Designing a minibinder for a Trichoplax Rieske domain-containing protein

The surface covered by the binder had a histidine- and tryptophan-bearing loop region, a helical patch and an exposed strand. It belonged to a Rieske domain-containing protein from Trichoplax. Every structure and binding outcome here was computed, and none was measured.

Target: MAEQLNDEYVSVGSLDLIRGRRAIKVTVNNRNLAIFNCRGILYAMDQQCYHTGGPLDMGDIEEIGGRVCIRCPWHRYVVALDNGEGLFVNEGKIKSKGLKQRVHAVKVEENSIWVKLSQFPEEVPSDYYQSEKYRAIMASAGVSIQVPTLKKN

Starting minibinder, 66 residues: QSVTVRNKDGKPEMEFKNVDPQLPLAIPHILRMVREDPMIDDARKLARRFGITDEQFEQIVRIARQ

Backbone model:
């Protein structure tokens, strides 16, 4: 099986998708991402939090120590939007756990959002939640969801 | 909307109805986290966040460990 090159920008849709919203969820080359809008600046990173897979697109955008960050809605872990560092406060000081969330390049051209997947060669903890192993585990988790024929959130 | 948790034989053992929209996403992760022993405290915290009682959580643990 030939691997698809991920070194090019891919259109994910119109800028209208994120107008008036702080975040959207998109898929690029089988990778699930969150795109955040902070005062007109877009950031892209893996959609599931490195900690336990919580949905970052449902979290709160916060400024912490001059850094723009996303706080995961599950266990409240903090990720810097610009580089994917896990941040925490210890004795009144902001500290870093290092790189935890893979970030991706994002730009706006011709009223469209474009994403280029990260080419950083090292493993990043958020990668786990994109893996076939993780997807297989979740597919067999023993849970069924009952929804009406009309879709509901 | 409801979420059903099944045992290893596929039989339903728990059902949650009229739940927070995040709960259907959270339950499979709680099961995964219980099965990955170092994460059981994180699983319990997440369960409590969505109103799963400690008794219900212990039932989830039993199902996960079958």
């Amino acid at each position: 099986m030939a691997e698809q090159l991920n070194d090019e920008y891919v259109s994910v849709g119109s800028l209208d998708l994120i107008r008036g919203r702080r975040a959207i969820k998109v898929t690029v080359n089988n990778r699930n991402l969150a795109i955040f809008n902070c005062r007109g600046i877009l950031y892209a990173m893996d959609q599931q939090c490195y900690h336990t897979g919580g949905p970052l697109d449902m979290g709160d955008i916060e400024e912490i120590g001059g850094r723009v960050c996303i706080r995961c809605p599950w266990h409240r872990y903090v990720v810097a939007l610009d580089n994917g560092e896990g941040l925490f406060v210890n004795e009144g000081k902001i500290k870093s756990k290092g790189l935890k969330q893979r970030v991706h390049a994002v730009k706006v051209e011709e009223n469209s959002i474009w994403v280029k997947l990260s080419q950083f060669p090292e493993e990043v903890p958020s990668d786990y939640y994109q893996s076939e192993k993780y997807r297989a585990i979740m597919a067999s988790a023993g849970v069924s969801i009952q929804v009406p024929t009309l879709k509901k959130n | 909307q409801s979420v059903t948790v099944r045992n290893k034989d596929g039989k339903p053992e728990m059902e949650f109805k009229n739940v927070d929209p995040q709960l259907p996403l959270a339950i499979p992760h709680i099961l995964r986290m219980v099965r990955e022993d170092p994460m059981i405290d994180d699983a319990r915290k997440l369960a409590r966040r969505f109103g799963i009682t400690d008794e219900q959580f212990e039932q989830i643990v039993r199902i996960a460990r079958q």

The binder's first strand paired with target G142, S144 and Q146. Its first helix lay against target W74, Y134 and M138, and its second against H51, W74 and H75. Each variant was built on the best design so far, the template. Mutations always name binder residues.

1. Q1->K + R6->Y + R32->D. Q1 had touched target V147, R6 had paired with G142, and R32 had hydrogen-bonded to the T52 backbone while lying against Y134, I137 and M138. Versus the template, this variant was predicted to bind far worse. It had no reliable placement. A short, acidic aspartate probably could not replace arginine's reach, although the other mutations may have contributed.

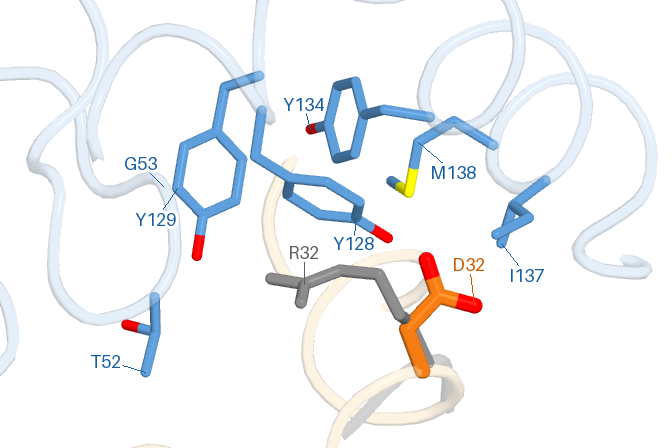
R32->D laid onto the template's pose near target T52, Y134, I137 and M138, with the old side chain gray, the new one orange and the target blue. Each close-up shows one of several predicted models, with close polar atoms joined by dashes; only those that persist from model to model count as bonds in the text.

2. Q1->M + A26->V + L31->I. Q1 had touched target V147, A26 had met W74, and L31 had grazed A141 and V143. The bottom line was essentially unaffected predicted binding, so the template stayed. V26 still met W74, I31 rested on A141, and M1 had no lasting partner. The binder shifted, losing its original strand pairing while its M14 paired with target Q146, which perhaps compensated.

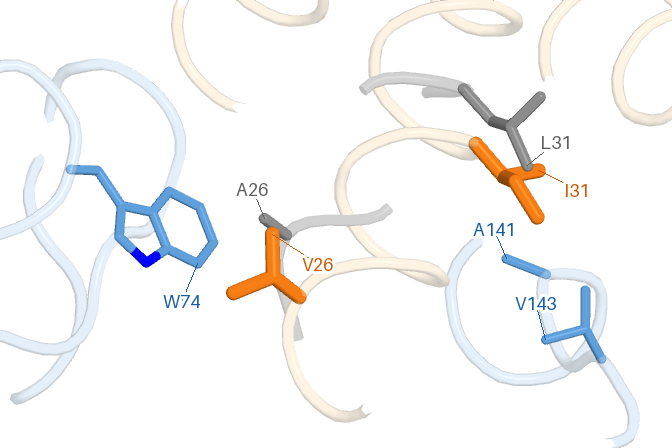
L31->I and A26->V beside target W74, A141 and V143.

3. V5->Y + L46->F. V5 had only brushed target G142, while L46 had rested against W74. The effect on predicted binding was strongly negative. No dependable complex emerged. Either aromatic ring may have crowded the interface or the binder's own core.

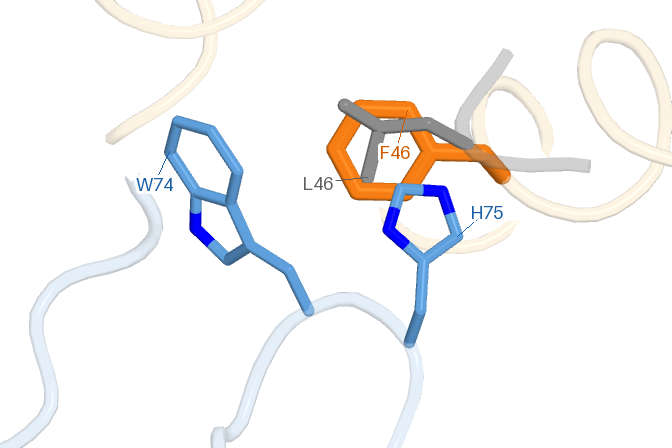
L46->F beside target W74 and H75.

4. P24->L + E36->D. P24, in the first helix, had leaned on target I145, and loop residue E36 had skimmed Y128. With these in place, the target was expected to be engaged far worse than by the template. The binding mode became uncertain. Proline suits the start of a helix, and leucine may have sacrificed both that rigidity and a compact fit.

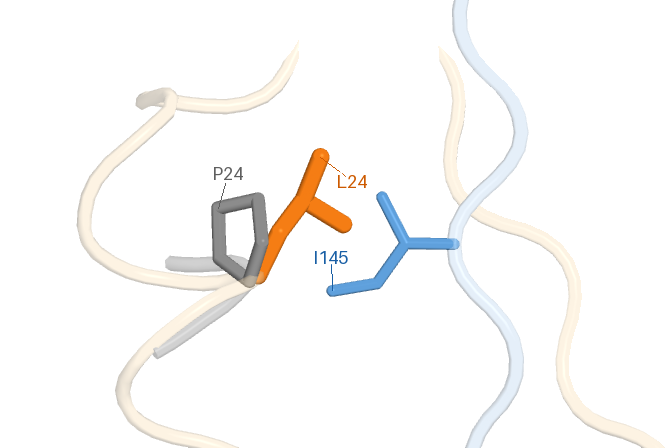
P24->L laid onto the template's pose beside target I145.

5. S2->Y + H29->K + M39->T. S2 had paired with target Q146, and M39 had touched T52. H29 had hydrogen-bonded to Q48 and Y134 amid W74 and M138. The verdict was greatly reduced predicted binding. The variant found no convincing position. Lysine's long, positive side chain plausibly suited that enclosed site poorly, but it was not tested alone.

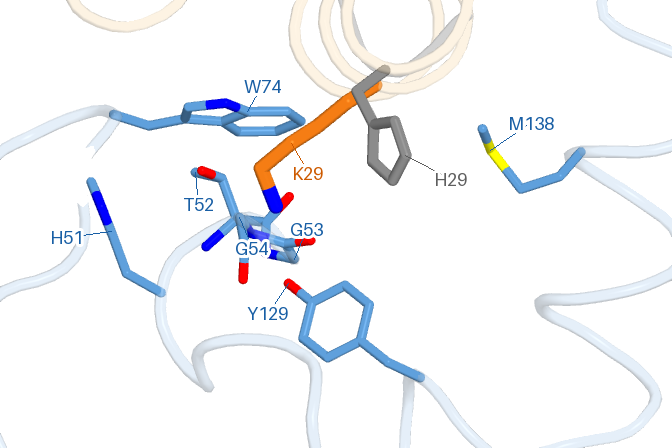
H29->K laid onto the template's pose near target T52, W74, Y129 and M138.

6. H29->E + D42->E. H29 had bridged target Q48 and Y134, while D42, in the second helix, had hydrogen-bonded to H51 and, through its backbone, to H75. Predicted binding came out stronger, and this variant became the template. E29 preserved the histidine's contacts. E42 traded the bond to H51 for a side-chain bond to H75, and both it and binder M39 lost touch with T52. Glutamate's extra length may have suited H75, though the credit could not be divided.

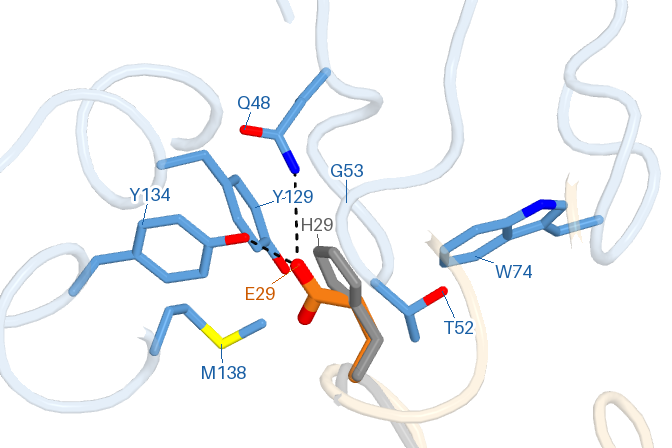
H29->E among target Q48, W74, Y134 and M138.

7. T4->R + P24->I. T4 had paired with target S144, and P24 had contacted I145. Against the new template, this pair was predicted to bind far worse. No trustworthy arrangement was found. Replacing P24 was again a suspect, although removing threonine, which favors strands, could also have loosened the pairing.

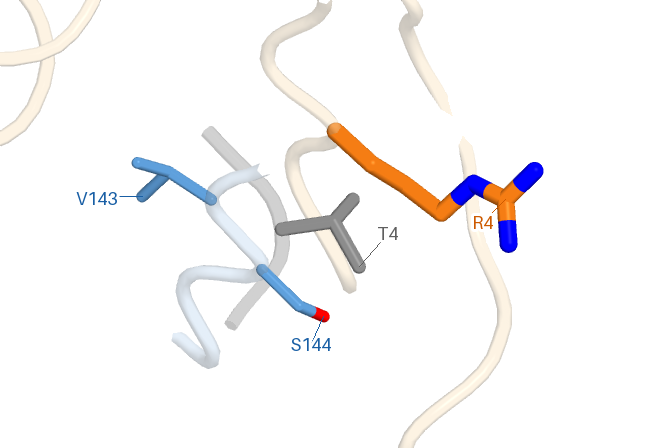
T4->R beside target V143 and S144.

8. L31->E + F50->M. L31 had lain at the fringe of target A141 and V143, and F50 had pressed against W74. The bottom line was much poorer predicted binding. The binder could not be placed with confidence. A charge beside nonpolar residues and the loss of an aromatic partner for tryptophan were both plausible costs.

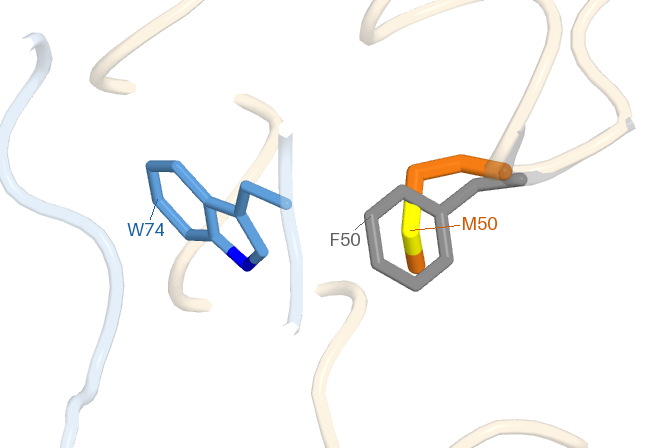
F50->M laid onto the template's pose beside target W74.

9. T4->Y + P28->S. T4 had paired with target S144, and P28 had nestled against M138 and V143. The computed effect on binding was negative. Y4 kept the pairing and added contact with Q146, but S28 no longer reached V143. Nearby contacts rearranged, and binder E29 lost its bond to Q48. Polar serine probably covered this greasy patch less well than proline.

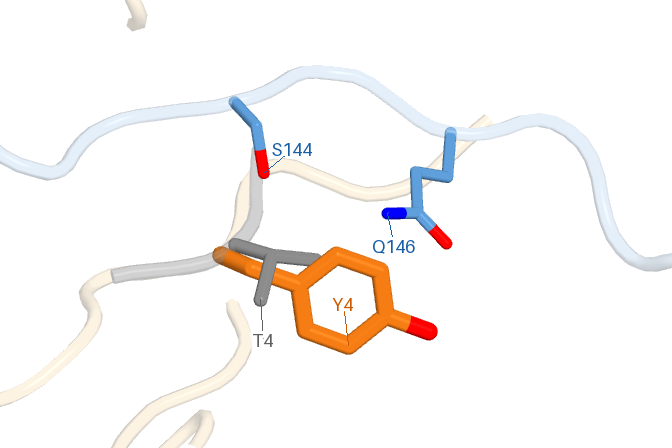
T4->Y beside target S144 and Q146.

10. D9->A + E29->N + K45->E. D9 had made no persistent target contact, E29 had bonded to target Q48 and Y134, and K45 had rested on H75. With these in place, the target was predicted to be engaged better, and all three were carried into the new template. N29 kept the Y134 bond and its contacts with W74 and M138, but released Q48. E45 stayed on H75, and A9 remained free. Binder T4 gained a bond to Q146, and P21 and Q22 reached M58 and P55, respectively, while E42 lost its H51 contact and side-chain bond to H75. Neutral asparagine may have been easier to bury than glutamate, but no mutation was isolated.

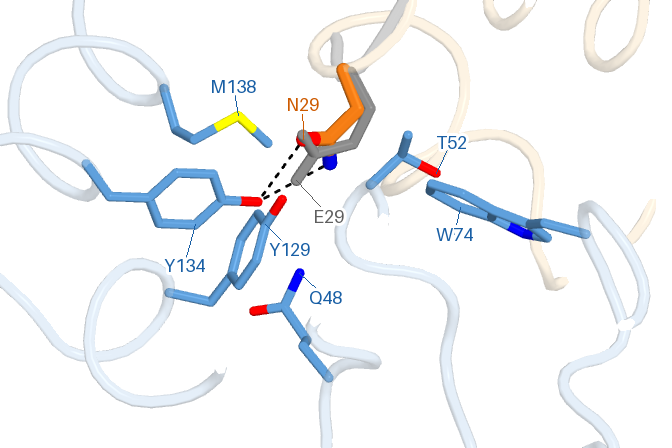
E29->N among target Q48, W74, Y134 and M138.

11. P24->F + L31->F + E45->H. P24 had contacted target I145, L31 had grazed A141 and V143, and E45 had touched H75. The predicted verdict was sharply reduced binding. F31 met V143 and H45 stayed on H75, but F24 found no stable partner. Binder S2 and T4 lost their side-chain bonds to Q146, suggesting that the added bulk disturbed the strand region.

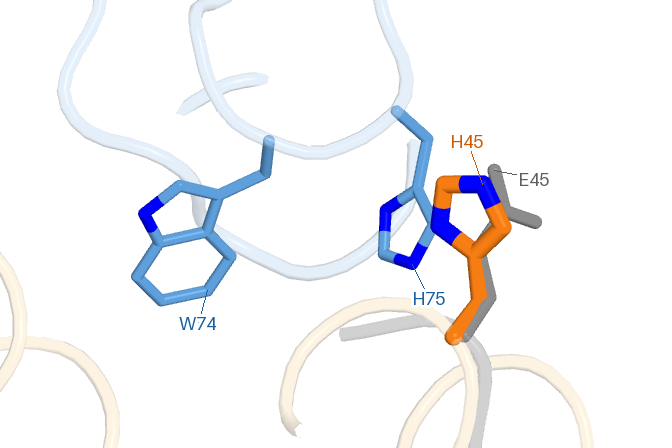
E45->H beside target W74 and H75.

12. I27->E + R32->M. I27 had covered target V143, while R32 had bonded to the T52 backbone and lain along Y134 and I137. Modelled binding came out far weaker. No credible docking remained. Methionine could not supply arginine's hydrogen bond, and glutamate put charge against valine, so either could have been responsible.

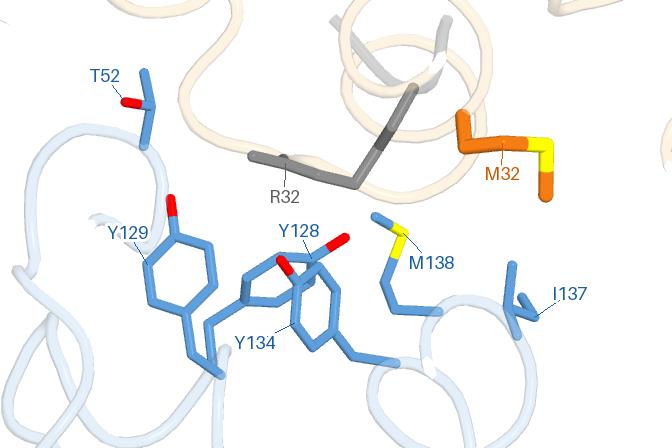
R32->M near target T52, Y134 and I137.

13. Q22->L + E42->D. Loop residue Q22 had hydrogen-bonded to target W74 and touched P55, M58 and P73, while E42 had met T52 and H75. Versus the template, the variant was expected to bind worse. D42 regained its bond to H51, but L22 kept only P55 and M58, and binder A26 left W74. Leucine's inability to hydrogen-bond to the tryptophan may have outweighed the recovered bond.

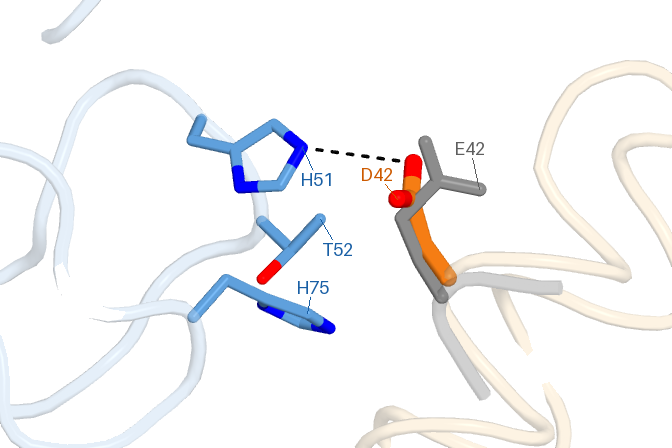
E42->D beside target H51, T52 and H75.

14. L25->T + E36->S + R49->W. L25 had sat among target Q48, P55 and W74, and E36 had bonded to Y128. R49 had bonded to the P73 backbone and flanked W74, despite the like charge of nearby R76. The bottom line was far poorer predicted binding. The binder moved: T25 retained only W74, S36 lost its partner, and W49 merely skimmed P73. Any relief from repulsion apparently failed to repay these losses.

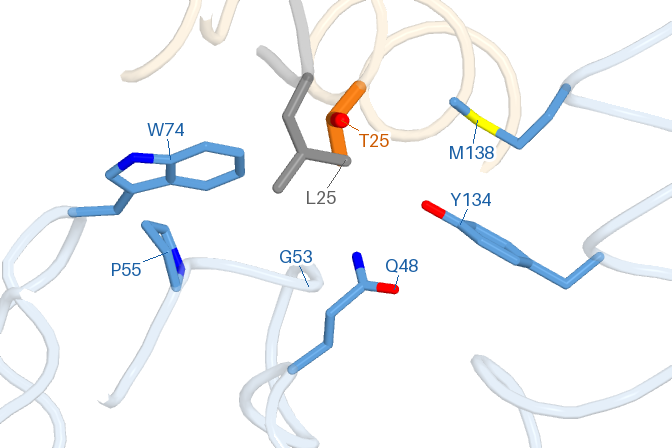
L25->T near target Q48, P55 and W74.

15. L25->A + L31->T + E45->Q. L25 had contacted target Q48, P55 and W74, L31 had brushed A141 and V143, and E45 had touched H75. The effect on predicted binding was negative. T31 met A141 and Q45 kept H75, but A25 scarcely reached W74. As in the previous variant, binder N29 lost its close fit against Y134, suggesting that leucine's bulk helped seat the helix.

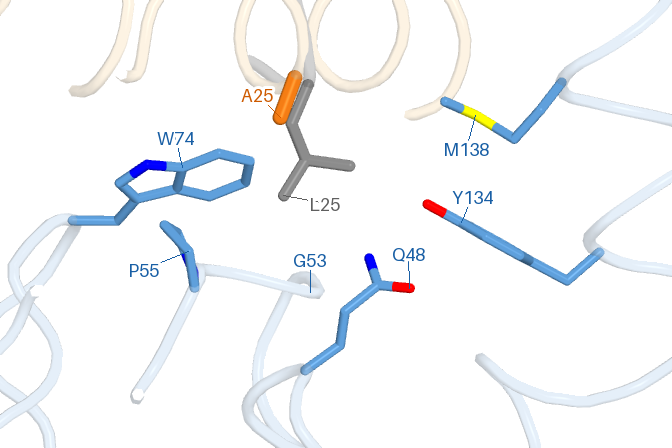
L25->A near target Q48, P55 and W74.

16. P28->D + R32->M + F50->L. P28 had covered target M138 and V143, R32 had linked T52 with Y134 and I137, and F50 had met W74. With these in place, the target was predicted to be engaged far worse. The complex had no well-defined geometry. Charge on a hydrophobic patch, a missing hydrogen bond and a lost aromatic ring could each have contributed.

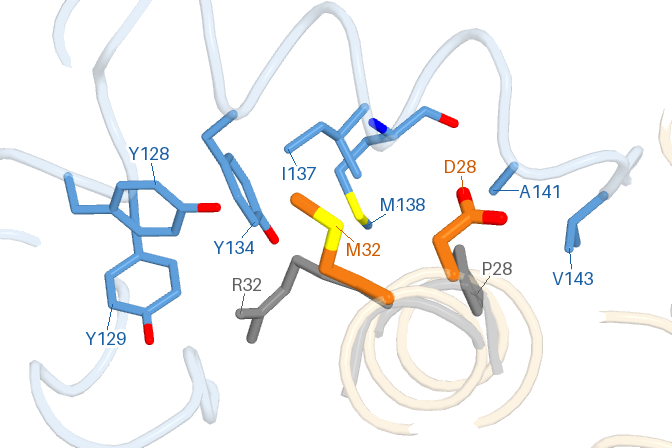
R32->M and P28->D laid onto the template's pose near target Y134, I137, M138 and V143.

17. L31->M + M39->I + L46->A. L31 had grazed target A141 and V143, M39 had touched T52, and L46 had rested against W74. The verdict was greatly reduced predicted binding. M31 behaved much like leucine, but I39 lost T52 and A46 only brushed H75. Binder E42 also left T52, and S2 lost its side-chain bond to Q146. Alanine was probably too small to cover W74, though branching at position 39 may also have hurt.

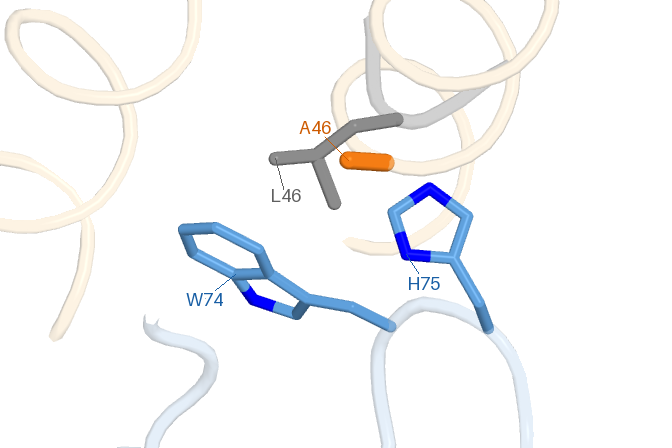
L46->A beside target W74 and H75.

The best design overall was variant 10, carrying D9->A + H29->N + D42->E + K45->E relative to the start. It had a confidently modelled interface and was predicted to bind far better than the starting design.

Final sequence: QSVTVRNKAGKPEMEFKNVDPQLPLAIPNILRMVREDPMIDEARELARRFGITDEQFEQIVRIARQ

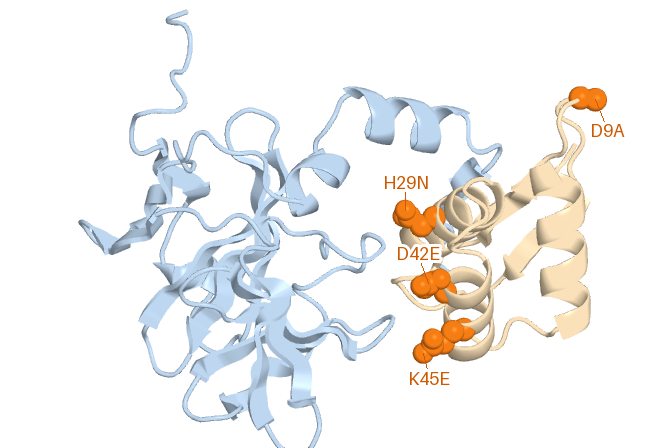
The whole final complex, with the target pale blue, the binder pale orange and side chains that differ from the start as orange spheres.

What did this target want? Mutations always came in groups, so each preference remained an inference. The predictions favored surrounding target W74 with binder L25, A26, L46 and F50, flanked by hydrogen bonds from Q22 to the tryptophan and from R49 to the P73 backbone. They favored compact, nonpolar P24, I27 and P28 against target I145, V143 and M138, alongside strand pairing through binder positions 2, 4 and 6.

Position 29 fared best with asparagine bonding to target Y134, and position 32 with arginine reaching the T52 backbone. The best design also placed glutamates at 42 and 45 beside target H75, and methionine at 39 against T52. The predictions argued against replacing P24 or R32, shrinking L25, resizing L46, removing F50's ring, putting lysine at 29, or bringing charge onto the hydrophobic patch around target V143.